Editing an antibody Fv against Spherulin-3A

The target is Spherulin-3A, a protein from the slime mold Physarum polycephalum. The site considered here spans several strands and their neighboring loops, with a mix of aromatic, aliphatic, polar and charged side chains.

Target sequence: MSVCKGVSGNPAKGEVFLYKHVNFQGDSWKVTGNVYDFRSVSGLNDVVSSVKVGPNTKAFIFKDDRFNGNFIRLEESSQVTDLTTRNLNDAISSIIVATFESA

Starting Fv: VH: EVQLVESGGGLVKPGGSLRLSCAASGFDFRFYFLHWVRQTPEKRLEWVATIQAFLSLTYFPDSVKGRFTISRDNAKNSLYLQMNSLRAEDTAVYYCARLAWGRRSEDDDDGDVWGQGTTVTVSS VL: DIVMTQTPLSLSVTPGQPASISCKSSQRLLESFGDDLLNWYLQKPGQSPQLLIYYASNRASGVPDRFSGSGSGTDFTLKISRVEAEDVGVYYCMQNLDYPFTFGGGTKVEIK

This is the structural model for those sequences.
């Protein structure tokens, strides 16, 4: 429901694109809500290497399921070309996707 | 300027209750995990509570679980600690903190922010 | 709970001399990506704690380069290459690997 396989272009508000390979390559997923455990989504756990975040959207990407462990906050419209520079490739297990209105 | 300011400390008898407040300014309060950390008279530091950004998920050590509640009001940029069934060992200076314990984006230089602390004394 | 043990309890140092503080954890702090989730704080007299070192060896913004962190697994060290008067206070290690997050007992650093 909150995760669909396959993306094109850039994410809209409330969307986060996850990619299997660095530089937005390979299999991809669109995330539109919180995911408590990446293992509940076929093919997603331990594979993500790059990320795009939509406008007016923040992502909190966690090492452990249920929003536990180390995390990174990704700002609106940001792109992370290589999660290995953050030691987060292959270990992302949950995500919070939050939207906000410009003040 | 980024600030956190605690209030609500005082003297309370064992078994009593007290509510601490933390007023935040200078940053978008909605997007940060917030914490309470206390320092005992012996100068030990103890983590007391965490509340997640956007969500109401909360975390506590066993020593306060079931007695303390953490909450936030994002509209008022305020963090709260409700302390019930207080014990002598809860006597401490209580700090409100925005901690850089999680990883940050490369463009995010937020660092730690701590308040000045508010003193809670639990004594007969 | 992960127990954090600091030594020494106190340290009296001549200005300009080095200082070294040990922190040992009851469990490995190395998470699966190679980061040791061990942090160092300084609390100067009359002040709130301030972050010095995160993830064992990374200096926080604004921290002088005379402070360095090292170690891995269960054994960690904070070094001050030349102690200055402003470095007086209590130093704490802290782990954020698992809940409950826990601090070491502190090391008081004084100038003699």
């Amino acid at each position: 429901m909150s995760v669909c396989k396959g993306v094109s272009g850039n994410p809209a508000k409330g969307e986060v694109f996850l990619y299997k390979h660095v530089n937005f390559q390979g299999d991809s997923w669109k995330v539109t809500g919180n995911v408590y455990d990446f293992r509940s989504v076929s093919g997603l756990n331990d594979v993500v290497s790059s990320v795009k975040v939509g406008p007016n959207t923040k992502a909190f990407i966690f090492k452990d399921d249920r929003f536990n462990g180390n995390f990174i906050r990704l700002e609106e419209s940001s792109q992370v070309t290589d999660l290995t520079t953050r030691n987060l490739n292959d270990a992302i297990s949950s995500i919070i996707v939050a939207t906000f209105e410009s003040a | 300027e980024v600030q956190l300011v605690e209030s609500g400390g005082g003297l309370v008898k064992p078994g009593g209750s007290l509510r601490l407040s933390c007023a935040a300014s200078g940053f978008d309060f909605r997007f940060y995990f917030l914490h309470w950390v206390r320092q005992t008279p012996e100068k030990r530091l103890e983590w007391v509570a965490t509340i997640q950004a956007f969500l109401s998920l909360t975390y506590f050590p066993d020593s306060v679980k079931g007695r303390f509640t953490i909450s936030r009001d994002n509209a008022k940029n305020s963090l709260y600690l409700q302390m019930n069934s207080l014990r002598a060992e809860d006597t401490a200076v209580y700090y409100c903190a925005r901690l850089a314990w999680g990883r940050r984006s490369e463009d995010d230089d937020d660092g730690d922010v701590w308040g000045q602390g508010t003193t809670v004394t639990v004594s007969s | 709970d992960i127990v954090m043990t600091q030594t020494p309890l106190s340290l009296s140092v001549t200005p300009g001399q080095p200082a070294s503080i040990s922190c040992k954890s009851s469990q490995r702090l190395l998470e699966s990506f190679g980061d040791d989730l061990l942090n160092w704080y300084l609390q100067k007299p009359g002040q709130s704690p301030q972050l010095l070192i995160y993830y064992a060896s990374n200096r926080a913004s604004g921290v002088p380069d005379r402070f360095s962190g090292s170690g891995s697994g269960t054994d960690f060290t904070l070094k001050i290459s030349r102690v200055e008067a402003e470095d007086v206070g209590v130093y704490y290690c802290m782990q954020n690997l698992d809940y409950p997050f826990t601090f070491g007992g502190g090391t008081k650093v004084e100038i003699k």

Numbering runs sequentially along each chain rather than following an antibody scheme. Binder residues are marked heavy-chain or light-chain. Binding has not been measured, and every structure and outcome here is a computed prediction. The starting design has no reliably predicted placement on the target, and each step edits the best design so far.

Step 1 makes heavy-chain F54Q/D108Y and ranks as poorly as the start. CDR-H2 trades an aromatic ring for an amide, and CDR-H3 trades an acid for a ring. The placement stays too uncertain to assign contacts.

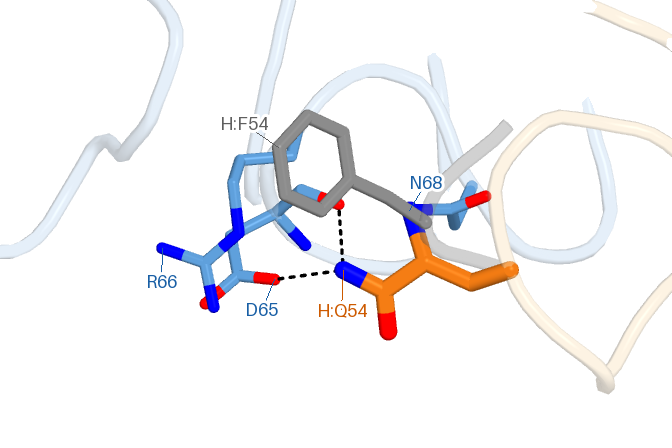
Heavy-chain F54Q with target D65, R66 and N68, the old binder laid onto the new pose, with the old side chain gray, the new one orange and target residues blue. Here and below, any dashes link polar atoms that lie close in one sampled model; the text follows the consensus of the predictions, so the two can differ.

In step 2, heavy-chain F54G/D108S with light-chain L37N ranks no higher. The heavy-chain edits shrink two side chains and the light-chain edit makes CDR-L1 more polar, but no dependable interface appears.

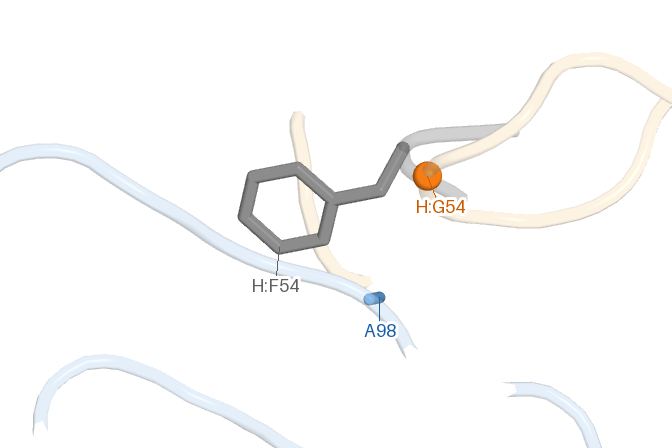
Heavy-chain F54G with target A98, the old binder laid onto the new pose.

Step 3 combines heavy-chain R103M/D108Q with light-chain L37Y, and the rank stays equally low. Removing two charges from CDR-H3 and adding a ring to CDR-L1 leaves the pose unresolved.

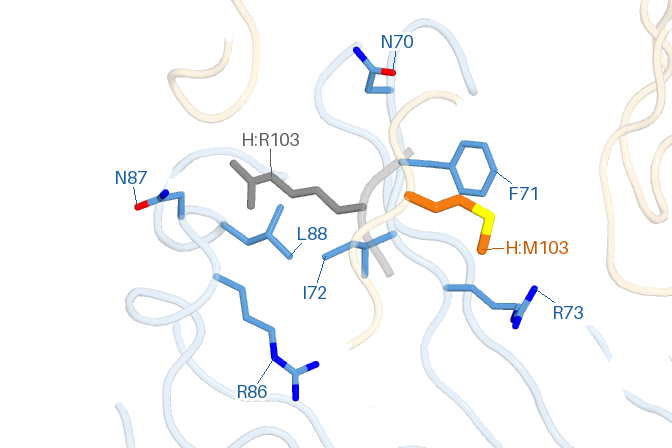
Heavy-chain R103M with target N70 through R73 and R86 through L88.

Heavy-chain F31Q/Y32E/E106I, in step 4, also ranks as low as the start. Two CDR-H1 aromatics become polar and a CDR-H3 acid becomes hydrophobic, with no trustworthy contacts to compare.

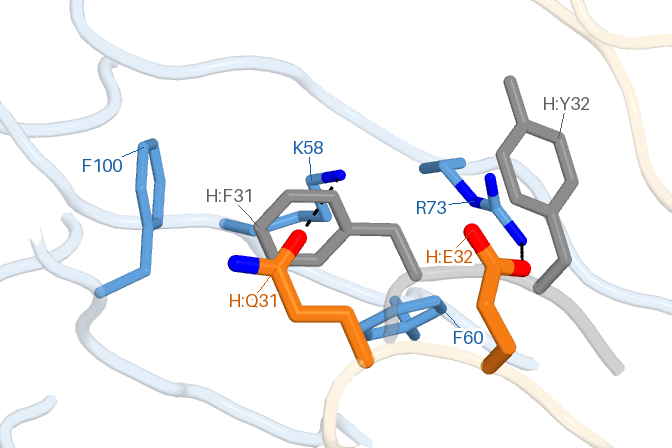
Heavy-chain F31Q/Y32E with target K58, F60, R73 and F100.

Step 5 pairs heavy-chain Y59S with light-chain E31L/F33Y and leaves the poor rank unchanged. CDR-H2 loses a ring, while CDR-L1 loses a charge and gains a hydroxyl. Where the Fv sits remains unclear.

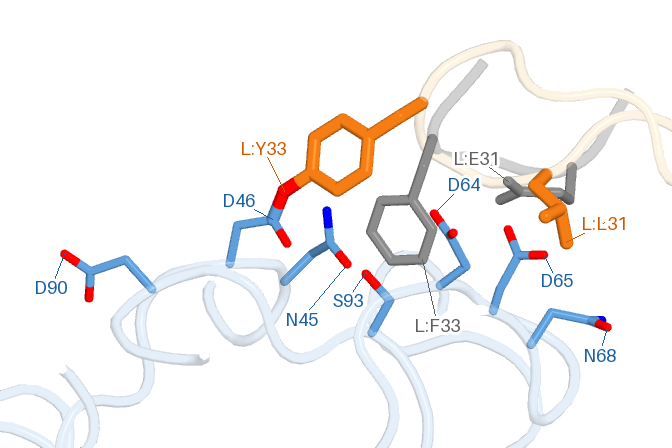
Light-chain E31L/F33Y with target residues including D64, D65, N68 and D90, the old binder laid onto the new pose.

In step 6, heavy-chain R30L/F54L ranks about the same as the start. Leucines in CDR-H1 and CDR-H2 are not enough to settle the placement.

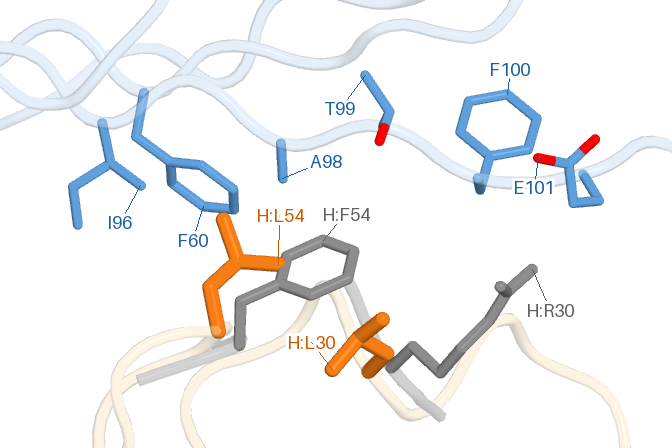
Heavy-chain R30L/F54L with target F60, I96 and A98 through E101.

Step 7, heavy-chain Y32Q/R103D, makes little difference to the rank. It removes a CDR-H1 ring and reverses a CDR-H3 charge, and the pose is still uncertain.

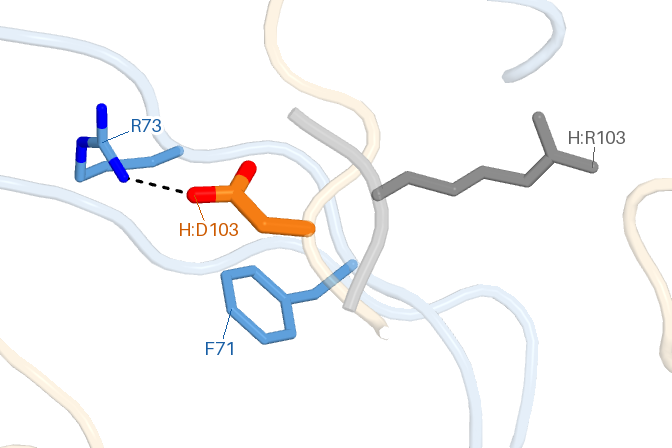
Heavy-chain R103D with target F71 and R73, the old binder laid onto the new pose.

Step 8 makes heavy-chain L57F/E106Y with light-chain E31T and ranks just as poorly. Adding rings to CDR-H2 and CDR-H3 while removing two acids yields no reliable interface, so the start remains the best design so far.

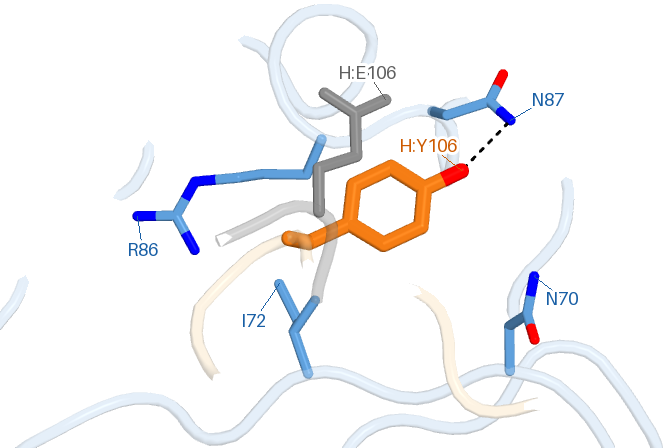
Heavy-chain E106Y with target N70, I72, R86 and N87, the old binder laid onto the new pose.

In step 9, heavy-chain L55V/L57K ranks higher and is carried forward. Neither CDR-H2 leucine had assignable contacts. Now heavy-chain V55 rests against target F67 and I96, and heavy-chain K57 hydrogen-bonds to target N68. A compact hydrophobe plausibly suits the nonpolar patch, while lysine offers the adjacent loop a hydrogen-bond donor that leucine lacks. The edits arrive together, so neither can take the credit alone.

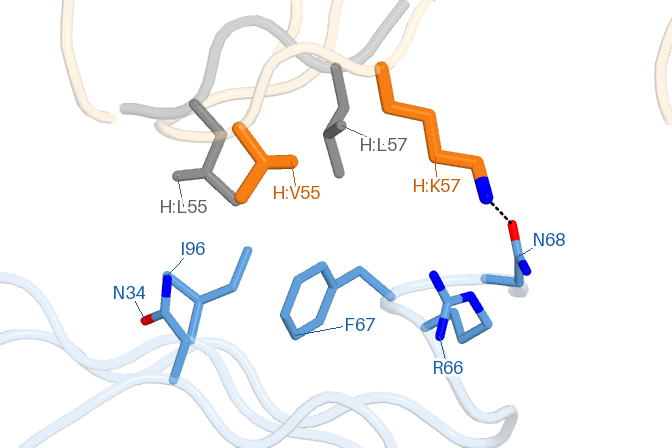
Heavy-chain L55V/L57K with target N34, R66, F67, N68 and I96.

Step 10, heavy-chain E106D/D107G, ranks far higher and is also kept. In CDR-H3, heavy-chain E106 only grazed target E75, whereas the shorter aspartate lies against it, bringing like charges close. Heavy-chain D107 had no lasting contact, and the glycine just brushes target R86. These local contacts do not explain so large a gain.

Elsewhere, heavy-chain R30 gains a hydrogen bond to the backbone of target E101, and the heavy-chain F31 backbone gains one to target R73. Heavy-chain F33 replaces F31 against target F60, and heavy-chain R104 loses its packing with target E75. One less acid and a more flexible loop may let the Fv seat differently.

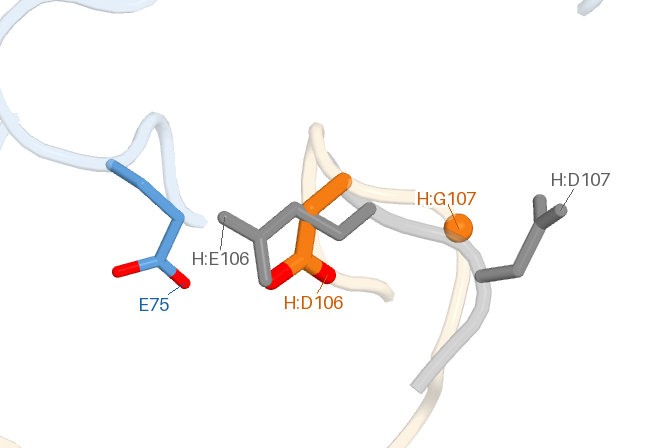
Heavy-chain E106D/D107G with target E75.

With heavy-chain F54L/S105D, in step 11, predicted affinity is far lower, and the pair is dropped. Heavy-chain F54 lay against target K58, F60 and A98, and leucine exchanges the K58 contact for I96. In CDR-H3, heavy-chain S105 pairs backbones with target R73, touches L74, and hydrogen-bonds with R86 and the E75 backbone. Aspartate keeps all this, adds a bond to target S78 and presses against E75. Meanwhile heavy-chain R30 loses target F100 and E101, and heavy-chain F31 loses its bond to R73, although light-chain S32 gains bonds to target N70 and N87. An extra acid beside target E75 or the loosened CDR-H1 could account for the loss.

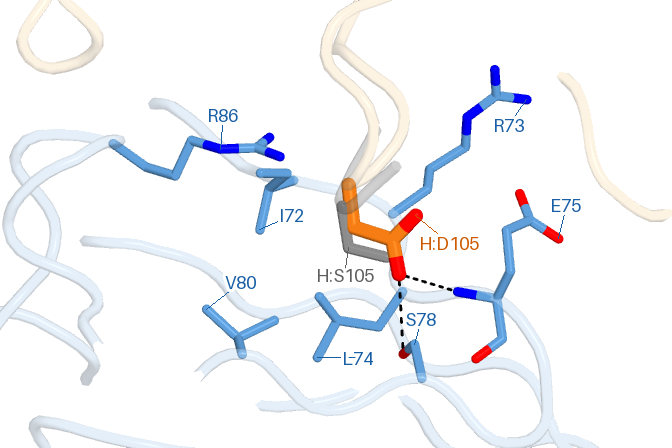
Heavy-chain S105D with target I72 through E75, S78, V80 and R86.

Step 12 joins heavy-chain S105D to light-chain S32G, ranks lower and is not kept. The aspartate gains a bond to target S78 but loses the one to the E75 backbone. Light-chain S32 rested on target K63, while glycine only skims K63, R86 and N87. The CDR-H1 bonds to target E101 and R73 disappear again, and new contacts with target I96, F67 and N70 apparently do not compensate.

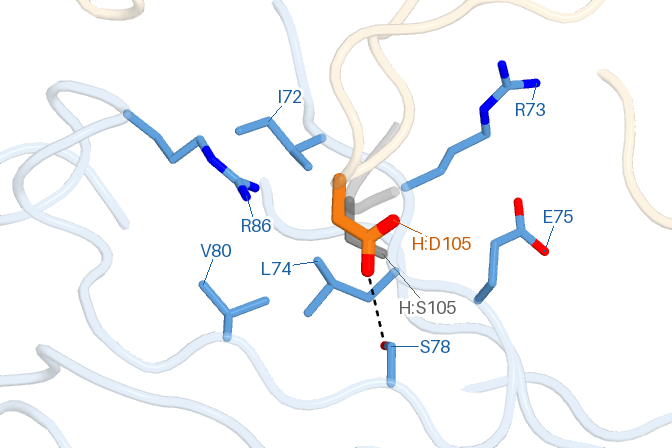
Heavy-chain S105D with target residues including R73, L74, E75 and S78.

In step 13, heavy-chain Q52M/A53P/F54L is predicted to bind more tightly and becomes the best design so far. Heavy-chain Q52 hydrogen-bonded to the backbone of target F67, whereas methionine lies against F62 and F67. Heavy-chain P53 keeps alanine's contact with target F60, and heavy-chain L54 again exchanges target K58 for I96. Heavy-chain S105 gains a bond to target S78, while heavy-chain R30 loses F100 and E101, so those last contacts seem dispensable.

CDR-H2 now presents a run of nonpolar side chains to a nonpolar surface, a plausible reason for the gain. No single edit is isolated, and heavy-chain F54L has now accompanied unchanged, far lower and higher ranks.

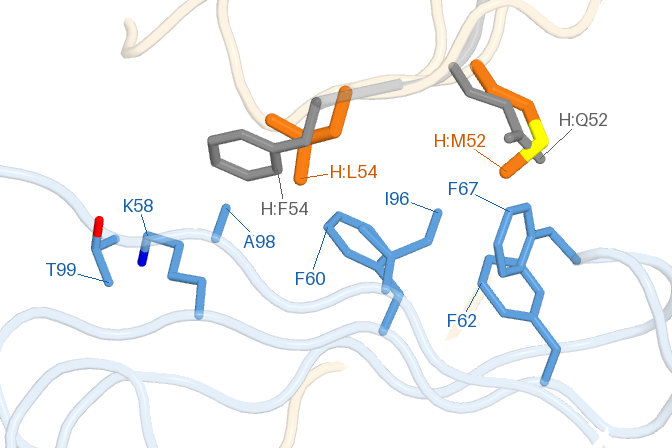
Heavy-chain Q52M/F54L with target residues including F60, F62, F67, I96 and A98.

Heavy-chain M52Q/W101T, in step 14, is predicted to be harmful and is set aside. Glutamine recovers its bond to the target F67 backbone but gives up the packing with F62 and F67. In CDR-H3, threonine still touches target F71, though it has much less surface to offer than tryptophan. Thinner hydrophobic cover at either position may outweigh the new bonds from light-chain S32 to target N89 and D90.

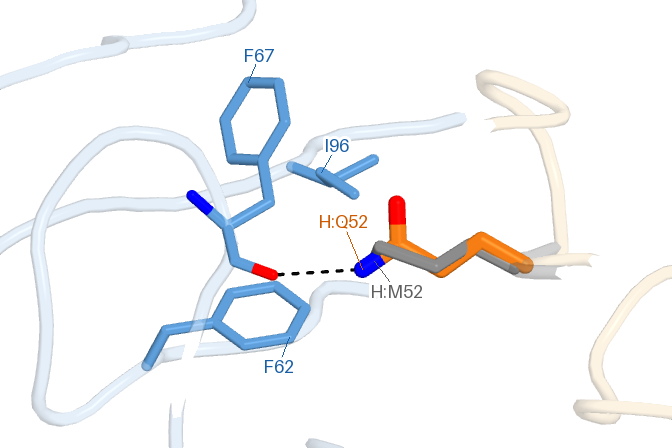
Heavy-chain M52Q with target F62, F67 and I96.

Step 15, heavy-chain S105D with light-chain D36E, ranks lower and is dropped. Neither acid at light-chain position 36 holds a contact with the target. Heavy-chain D105 keeps serine's contacts and adds a backbone bond to target R86, but heavy-chain F31 again loses its bond to R73. Suspicion falls on the heavy-chain edit, although its own contacts do not explain the decline and an indirect light-chain effect remains possible.

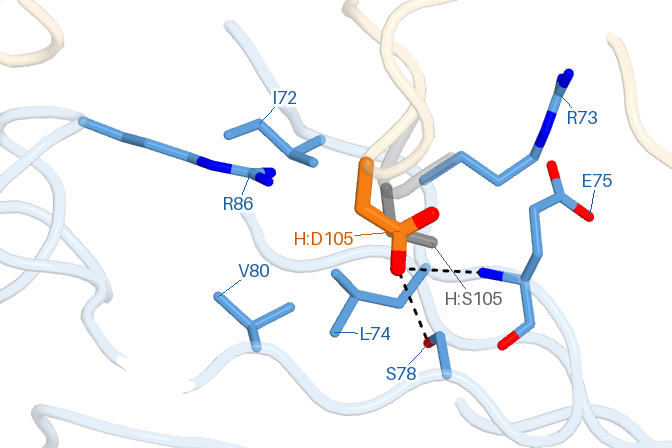
Heavy-chain S105D with target residues including R73, E75, S78 and R86.

In step 16, heavy-chain M52Q/S105D is predicted to bind more weakly and is not carried forward. The pose shifts. Glutamine meets target I96 instead of F62 and F67, and heavy-chain L54 leaves target F60 and I96 for K58. The aspartate loses serine's bonds to target S78 and the E75 backbone, and sits near the charge of E75. Both regions are disturbed, so either edit could be responsible.

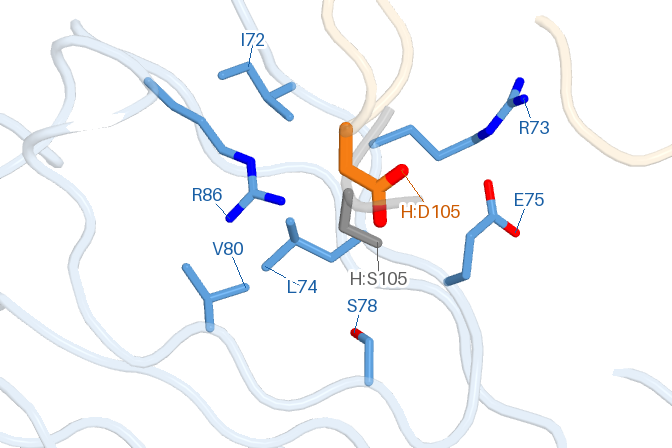
Heavy-chain S105D with target residues including L74, E75, S78 and V80.

Step 17 combines heavy-chain R103L with light-chain S32G, and predicted affinity is lower, so neither is kept. Heavy-chain R103 paired its backbone with those of target F71 and R73, much as neighboring strands do. Leucine holds no lasting contact, and the light-chain glycine loses target K63. The lost pairing may be the cost, which suggests that a side chain can matter to a loop's placement even when the backbone makes the bonds. The glycine may also contribute.

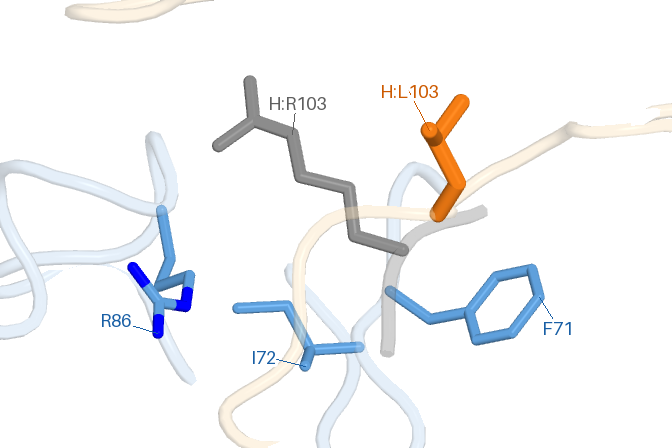
Heavy-chain R103L with target F71, I72 and R86.

Step 18, heavy-chain D106N with light-chain E31D, ranks lower and is discarded. Asparagine stays against target E75 without the like charge, which would seem favorable. However, the shorter light-chain D31 hardly reaches target N70, where glutamate made a hydrogen bond, and heavy-chain R103 loses its backbone pairing with target F71. These losses may outweigh the charge relief and a new bond from light-chain S32 to target N70.

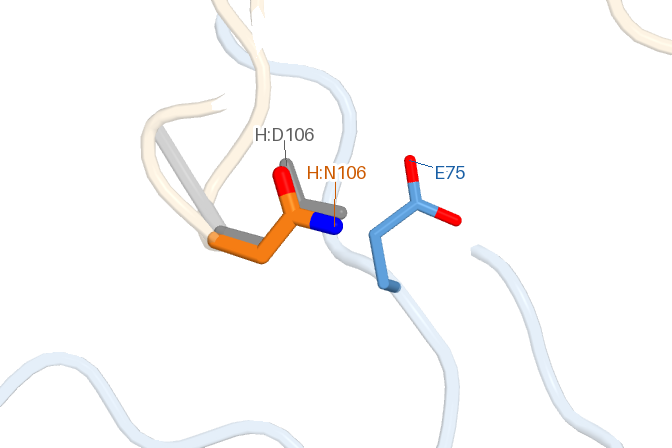
Heavy-chain D106N with target E75.

The best design overall comes from step 13. It carries heavy-chain Q52M/A53P/F54L/L55V/L57K/E106D/D107G and an unchanged light chain. It ranks far higher than the start, with moderate confidence in its predicted interface.

Final Fv: VH: EVQLVESGGGLVKPGGSLRLSCAASGFDFRFYFLHWVRQTPEKRLEWVATIMPLVSKTYFPDSVKGRFTISRDNAKNSLYLQMNSLRAEDTAVYYCARLAWGRRSDGDDDGDVWGQGTTVTVSS VL: DIVMTQTPLSLSVTPGQPASISCKSSQRLLESFGDDLLNWYLQKPGQSPQLLIYYASNRASGVPDRFSGSGSGTDFTLKISRVEAEDVGVYYCMQNLDYPFTFGGGTKVEIK

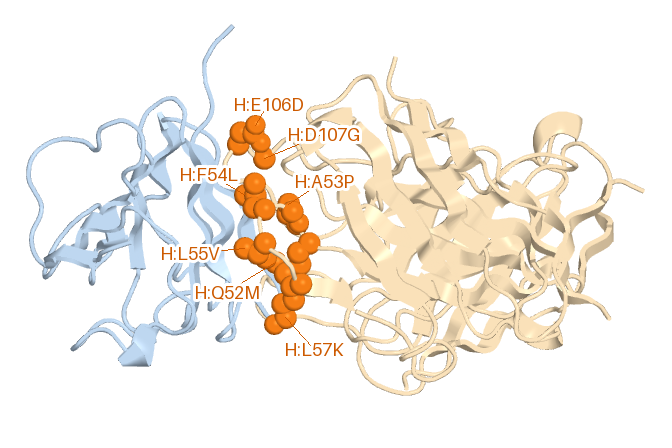
The final complex, with the target pale blue, the binder pale orange and side chains that differ from the start as orange spheres.

The predictions favor a binder that covers target F60, F62, F67, I96 and A98 with nonpolar side chains, here heavy-chain M52, P53, L54 and V55. At the edge of that patch, hydrogen-bonding heavy-chain K57 and Y59 meet target N68. Aromatics surround target F71, namely heavy-chain F33 and W101 and light-chain F33, while heavy-chain F31 and Y32 lie against target R73.

They also favor a CDR-H3 that pairs backbones with target F71 and R73 through heavy-chain R103 and a small, neutral S105. Heavy-chain R104 forms a salt bridge with target E75, and aspartate followed by glycine is the preferred pair at heavy-chain positions 106 and 107. Light-chain E31 has the length to reach target N70, and light-chain S32 supplies a small side chain against K63.

The clearest thing to avoid is aspartate at heavy-chain position 105, near target E75, which ranks lower in every combination tried. The predictions also lean against heavy-chain Q52, T101, L103 and N106 and light-chain D31 and G32, though each of these preferences rests on edits made in combination.